# Designing a minibinder for an AgmX/PglI C-terminal domain-containing protein

The target, from a Gemmatimonadaceae bacterium: MTPAILLALTLAATHPAPAAQRADSMRTDVEVRATVLRHTTDVQQCYQEEGLRRNPALAGQVELELTILPTGHVDRAAVPNSSLAGPGQKEVTGCIATRARNWRFARGPYAVETVVFPFVFSPEDASRGPTAVSADD

The starting binder, 66 residues long: GLRLLAQAFEEEFRLDDGTTIYVYVEIWVDDDDDDDDEVIYRFYIIITERPGQPPIIRIIRVREPQ

Backbone model:
Amino acid sequence: MTPAILLALTLAATHPAPAAQRADSMRTDVEVRATVLRHTTDVQQCYQEEGLRRNPALAGQVELELTILPTGHVDRAAVPNSSLAGPGQKEVTGCIATRARNWRFARGPYAVETVVFPFVFSPEDASRGPTAVSADD
Amino acid sequence: GLRLLAQAFEEEFRLDDGTTIYVYVEIWVDDDDDDDDEVIYRFYIIITERPGQPPIIRIIRVREPQ
């Protein structure tokens, strides 16, 4: 936890919005990170099975947009922006959006919320050593 | 398909601008689609949190343990 995060939490305490700061809220960075981590297995499987299997060099960024209901269910999942290019790109983005429809967030007393999660994919090739490593964004 | 064998939190980095980076390491097995042998992959999951922004999740597949 960084000092900047501690200061942000202090400021949040001086501006308490009870609904936005509920203990079971999924809107805090900590809870969002935990939920996303629990579901990265879907994203990893999509990237490997639909992407890298077809195109071992597939790389780029995907923006996953989710509409999350107060019940924690995902009402809509889409990939409005992607820099993936070449074989596998449509299969990966389609797979991710389809899998994300099944994600479950914590329940809260919140209105419908739309959030965007940027995922960055890289097939870092340590097996090739220096000549194969391209840290392209 | 691809299955998770192990996952571990590895490290947290805090930058001067308030950015925080979390690193997780995972070992996965891909146990086939037909004739393919089992293959082990290492994944790094890198989560970057910046104040006022959604987290960015970087997924890096690295070849099997050497």

The site combines a helical stretch of the target, from D29 to R53, with a strand from V115 to S122 and the loop after it. The binder has four strands, and the fourth pairs with the target's strand. All structures here are computed, and each effect on binding is judged from those models rather than measured. Every design builds on the current lead, initially the starting binder, and is compared with it.

## Design 1: R58E

Q: What happens when R58E reverses a charge on the binder's fourth strand?

A: Predicted affinity is much lower. The arginine rests against the target's V120, whereas the glutamate variant yields no reliable model of the complex. Repulsion from the target's nearby E124 is a possible cause. The lead is unchanged.

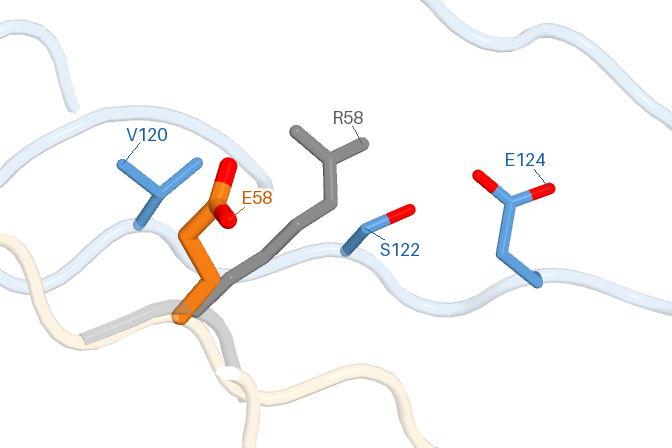
R58E laid onto the earlier pose near target V120, S122 and E124, with the old side chain gray, the new orange and target residues blue. Throughout, dashed lines are the polar contacts of just the one model drawn; some don't hold up in repeat predictions, and the text doesn't count them.

## Design 2: E12R + W28Y

Q: How does E12R + W28Y, on the first and second strands, fare?

A: It is a poorer predicted binder and is dropped. Binder position 12 goes from no steady contact to grazing the target's T10. The tryptophan lies against target T41, Q44 and Q45; tyrosine hydrogen-bonds to T41 and Q44 but packs only against Q44. This design cannot separate the two effects.

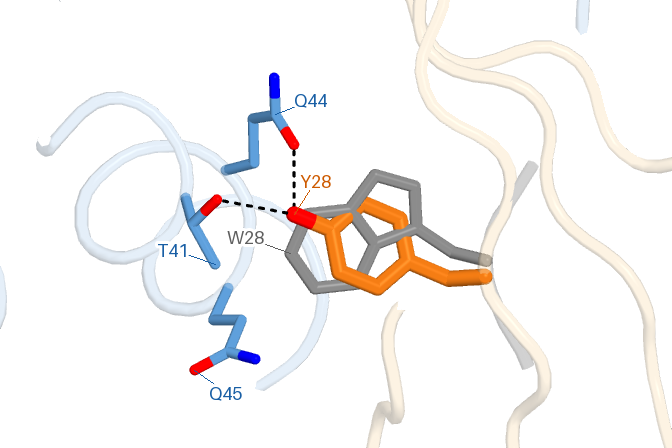
W28Y near target T41, Q44 and Q45, with the old binder laid onto the new pose.

## Design 3: Y24N

Q: What does Y24N do on the second strand?

A: It lowers predicted affinity. The tyrosine ring covers the target's L37, while the small, polar asparagine makes no lasting contact. The binder shifts, and its W28 leaves the target's Q45. Uncovering a hydrophobic side chain probably contributes to the loss, and Y24 stays.

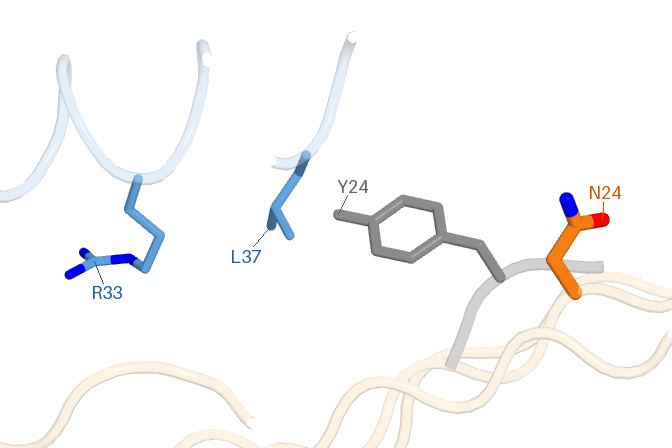
Y24N beside target R33 and L37.

## Design 4: W28Y

Q: How does W28Y behave on its own?

A: The result is a far poorer predicted binder, and W28 stays. Tryptophan's packing against target T41, Q44 and Q45 gives way to a complex that cannot be modelled with confidence. The smaller ring may fit poorly here. E12R appears to soften the loss in design 2, though its faint contact does not explain how.

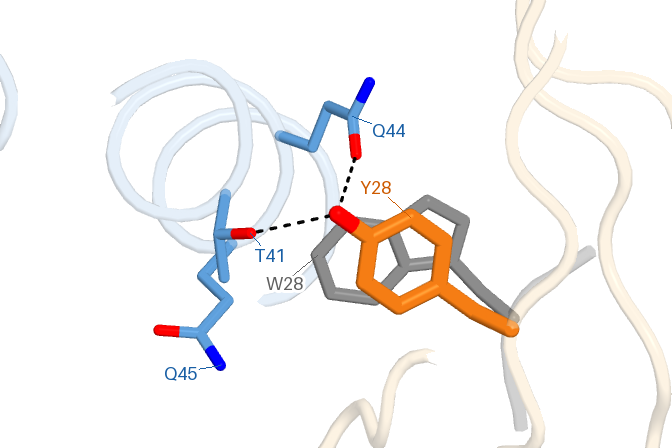
W28Y beside target T41, Q44 and Q45.

## Design 5: R63L

Q: What follows from R63L, in the binder's tail?

A: Predicted affinity is lower, so R63 is kept. Arginine grazes the target's E124 and A126; leucine grazes only E124, and the binder shifts. Losing a positive charge near a glutamate may matter, but such light contacts settle little.

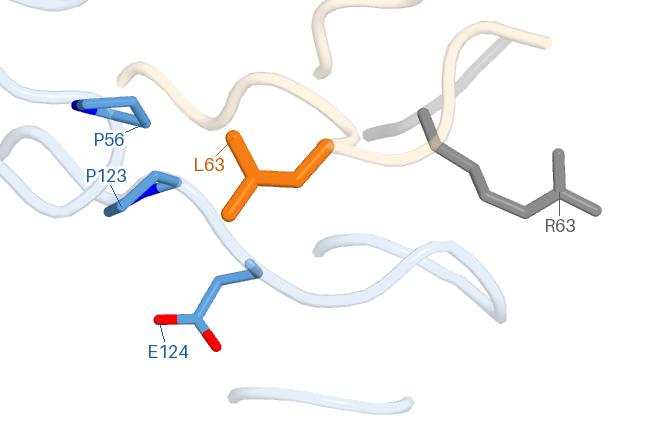
R63L near target P56, P123 and E124, with the old binder laid onto the new pose.

## Design 6: P55M

Q: What is the effect of P55M, in the loop before the fourth strand?

A: Predicted affinity is about the same, and the lead stands. Proline touches the target's F117, and the longer methionine also reaches V32, R33 and V36. However, the binder moves and its I60 loses the target's E124. That loss, or a more flexible loop, may offset the added packing.

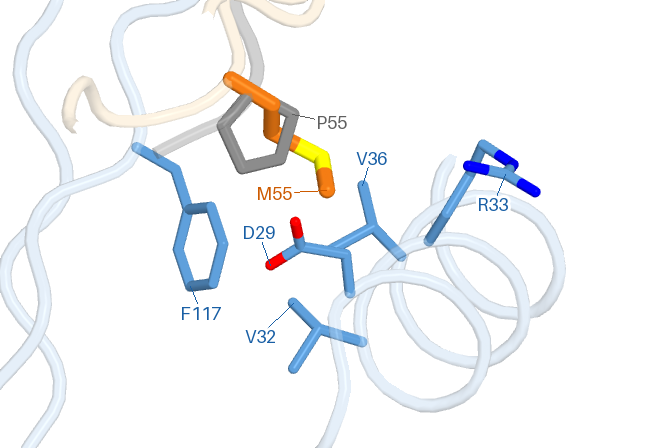
P55M among target D29, V32, R33, V36 and F117.

## Design 7: Q7R

Q: What comes of Q7R on the first strand?

A: Predicted affinity is much higher. Glutamine only brushes the target's L37, whereas arginine packs against it and hydrogen-bonds to its backbone. A long side chain ending in hydrogen-bond donors seems well suited to doing both. The binder also shifts, bringing its P54 against the target's V115. This design becomes the current lead.

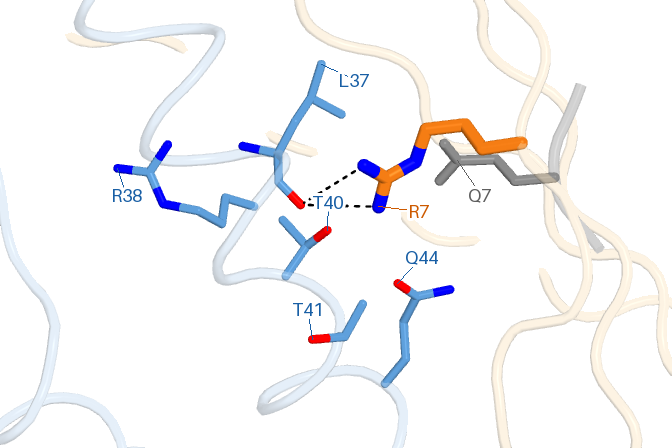
Q7R beside target L37, R38, T40, T41 and Q44.

## Design 8: R7T

Q: How does R7T at that same position compare?

A: It makes a much poorer predicted binder, so R7 stays. Threonine keeps neither the packing nor the hydrogen bond with the target's L37, probably because it is too short. As the binder moves, its Y22 loses a hydrogen bond to target R33 and its P54 leaves target V115.

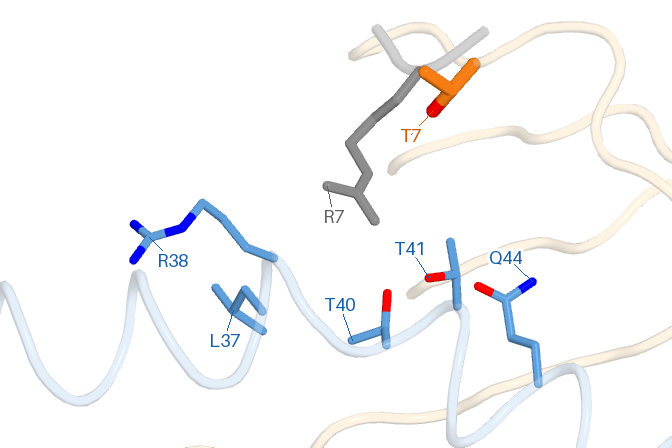
R7T beside target L37, R38, T40, T41 and Q44.

## Design 9: W28S + F43W

Q: What does W28S + F43W do on the second and third strands?

A: The pair gives a better predicted binder. Serine gives up the packing against target T41, Q44 and Q45, while the new tryptophan extends position 43's reach from target Q44 to Y47 and Q48 as well. Binder L2 gains contact with target Q44, and binder I59 loses it.

Shrinking one side chain may make room for the other, which would explain why W28 is dispensable here despite design 4. Neither replacement is tested alone, so the credit belongs to the pair. Both join Q7R in the current lead.

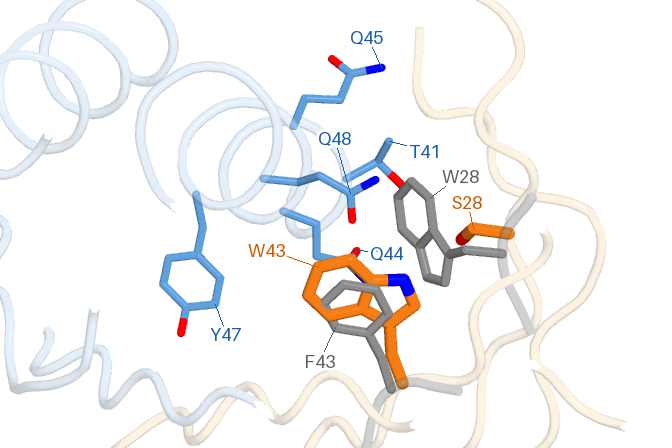
W28S + F43W beside target T41, Q44, Q45, Y47 and Q48.

## Design 10: E11T

Q: What about E11T on the first strand?

A: Predicted affinity hardly changes. Neither side chain holds a steady contact with the target, which probably explains the indifference. The replacement is not kept.

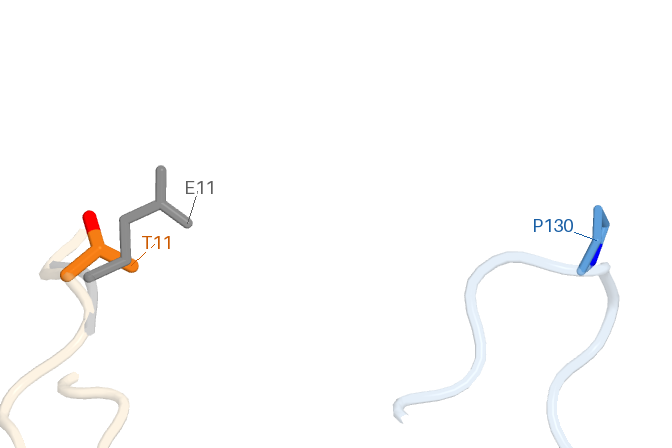
E11T with target P130.

## Design 11: L15I + I59V

Q: How does L15I + I59V, on the first and fourth strands, turn out?

A: It is about as good a predicted binder as the current lead, which stays. Binder position 15 has no steady contact either way. At 59, the smaller valine loses target V43 and F119 but retains F121 and the backbone hydrogen bonds to V120 and S122. The pose shifts, yet the preserved strand pairing may be enough to compensate.

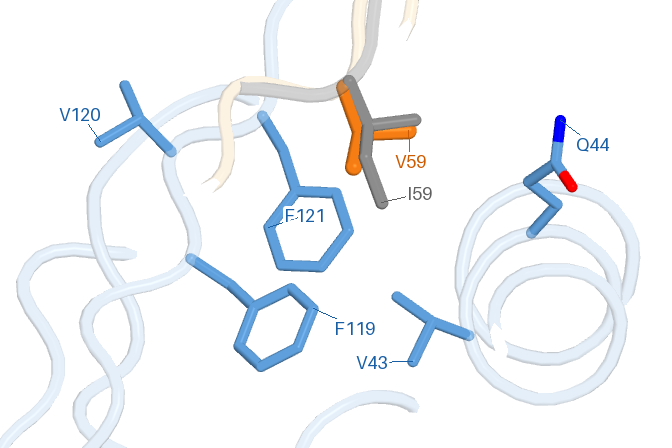
I59V among target V43, Q44, F119, V120 and F121.

## Design 12: I47L

Q: What does I47L change on the third strand?

A: Predicted affinity is lower, and I47 stays. Isoleucine touches both R33 and L37 of the target, leucine only R33. The binder shifts, its R7 stops packing on target L37, and its Y22 loses both packing and a hydrogen bond with target R33. The two side chains are isomers, so branching shape likely matters.

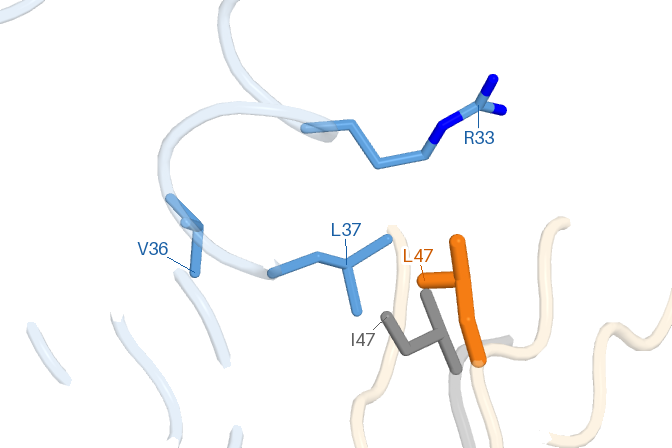
I47L beside target R33, V36 and L37.

## Design 13: Y24D

Q: What happens with Y24D on the second strand?

A: This is a poorer predicted binder and is set aside. Like asparagine, aspartate loses the target's L37. Binder R7 also loses its hydrogen bond to that residue, and binder L2 parts from target Q45, although binder V62 gains packing on target E124 and A126. Both replacements of Y24 suggest that a small polar group cannot stand in for the ring.

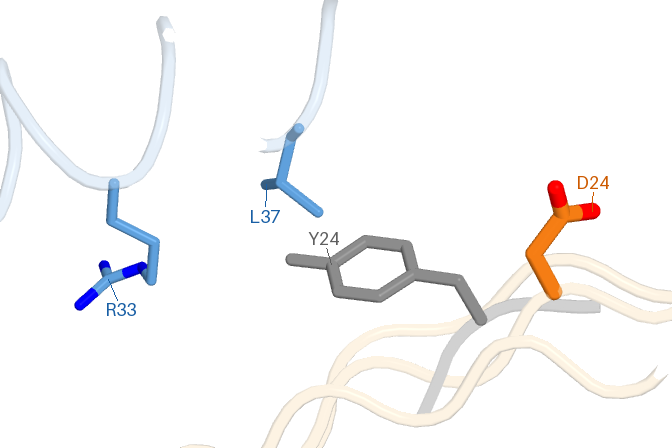
Y24D beside target R33 and L37.

## Design 14: I56W + V62H

Q: Where does I56W + V62H, on the fourth strand, leave the binder?

A: Its predicted affinity is lower, so neither is adopted. Tryptophan keeps isoleucine's contact with target P118 and adds V120. Histidine skims target E124 and D125, where valine skims A126. These contacts do not account for the decline or show which replacement causes it.

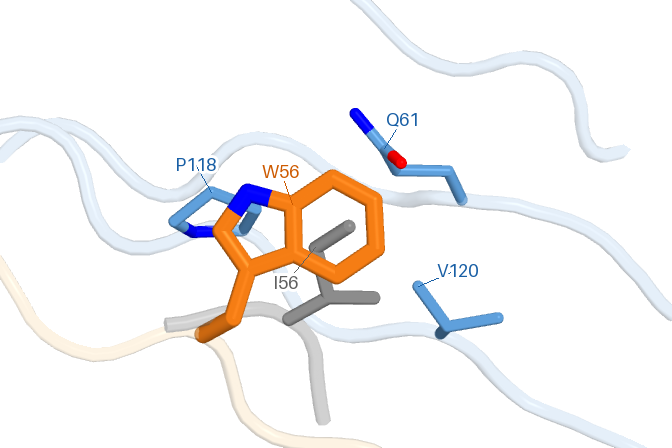
I56W beside target Q61, P118 and V120.

## Design 15: I21N

Q: How does I21N on the second strand fare?

A: Predicted affinity stays roughly level. Neither the hydrophobic isoleucine nor the polar asparagine engages the target steadily, and the current lead is retained.

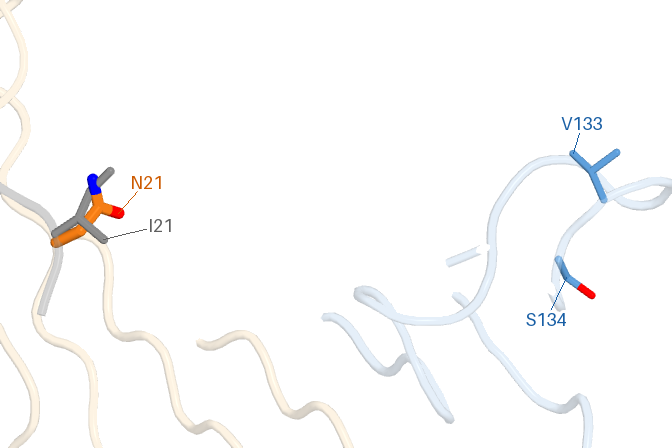
I21N with target V133 and S134.

## Design 16: I47L + V62I

Q: What results when I47L is combined with V62I?

A: The combination is a poorer predicted binder and is not kept. Leucine again holds target R33 but loses L37, while position 62 trades a glancing contact with target A126 for others with E124 and D125. Binder R7 and P54 lose their packing on target L37 and V115, respectively. Binder E49 moves away from the like-charged target D29, yet the design still declines. Given design 12, I47L is the likelier cause.

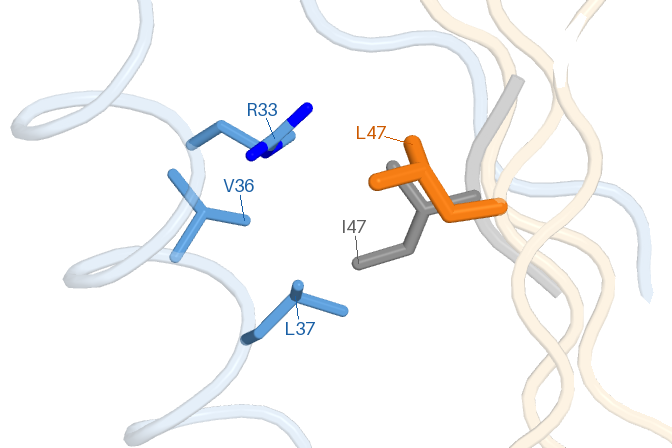
I47L next to target R33, V36 and L37.

## The best design

Design 9 is the best overall. It carries Q7R + W28S + F43W, its interface is modelled with confidence, and its predicted affinity is much higher than the starting binder's.

Its sequence: GLRLLARAFEEEFRLDDGTTIYVYVEISVDDDDDDDDEVIYRWYIIITERPGQPPIIRIIRVREPQ

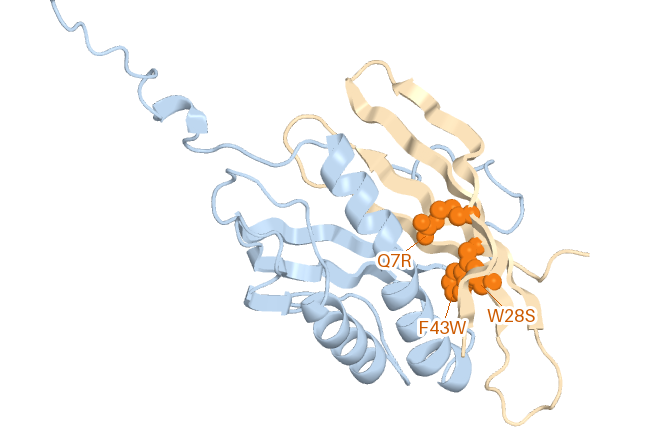
The final complex, with the target pale blue, the binder pale orange and side chains that differ from the start as orange spheres.

## What this target wants

The predictions favor surrounding the target's L37 with three binder side chains: a long hydrogen-bond donor at 7 (arginine), an aromatic ring at 24 and isoleucine at 47. Further along the helix, they favor tryptophan at binder position 43, against target Q44, Y47 and Q48, together with a small serine at 28.

In the models, the binder's hydrophobic I57 and I59 pack against the target, while their backbone and that of R61 pair with target P118, V120 and S122. Valine appears tolerated at 59. Binder E49 and D30 form salt bridges with target R33 and R53, though neither is varied.

In the binder, the predictions argue against glutamate at 58, threonine at 7, small polar residues at 24, leucine at 47 or 63, and tyrosine at 28 alongside F43. Extra contacts alone do not ensure higher predicted affinity, and the replacements at 11 and 21, which make no steady contact, change little.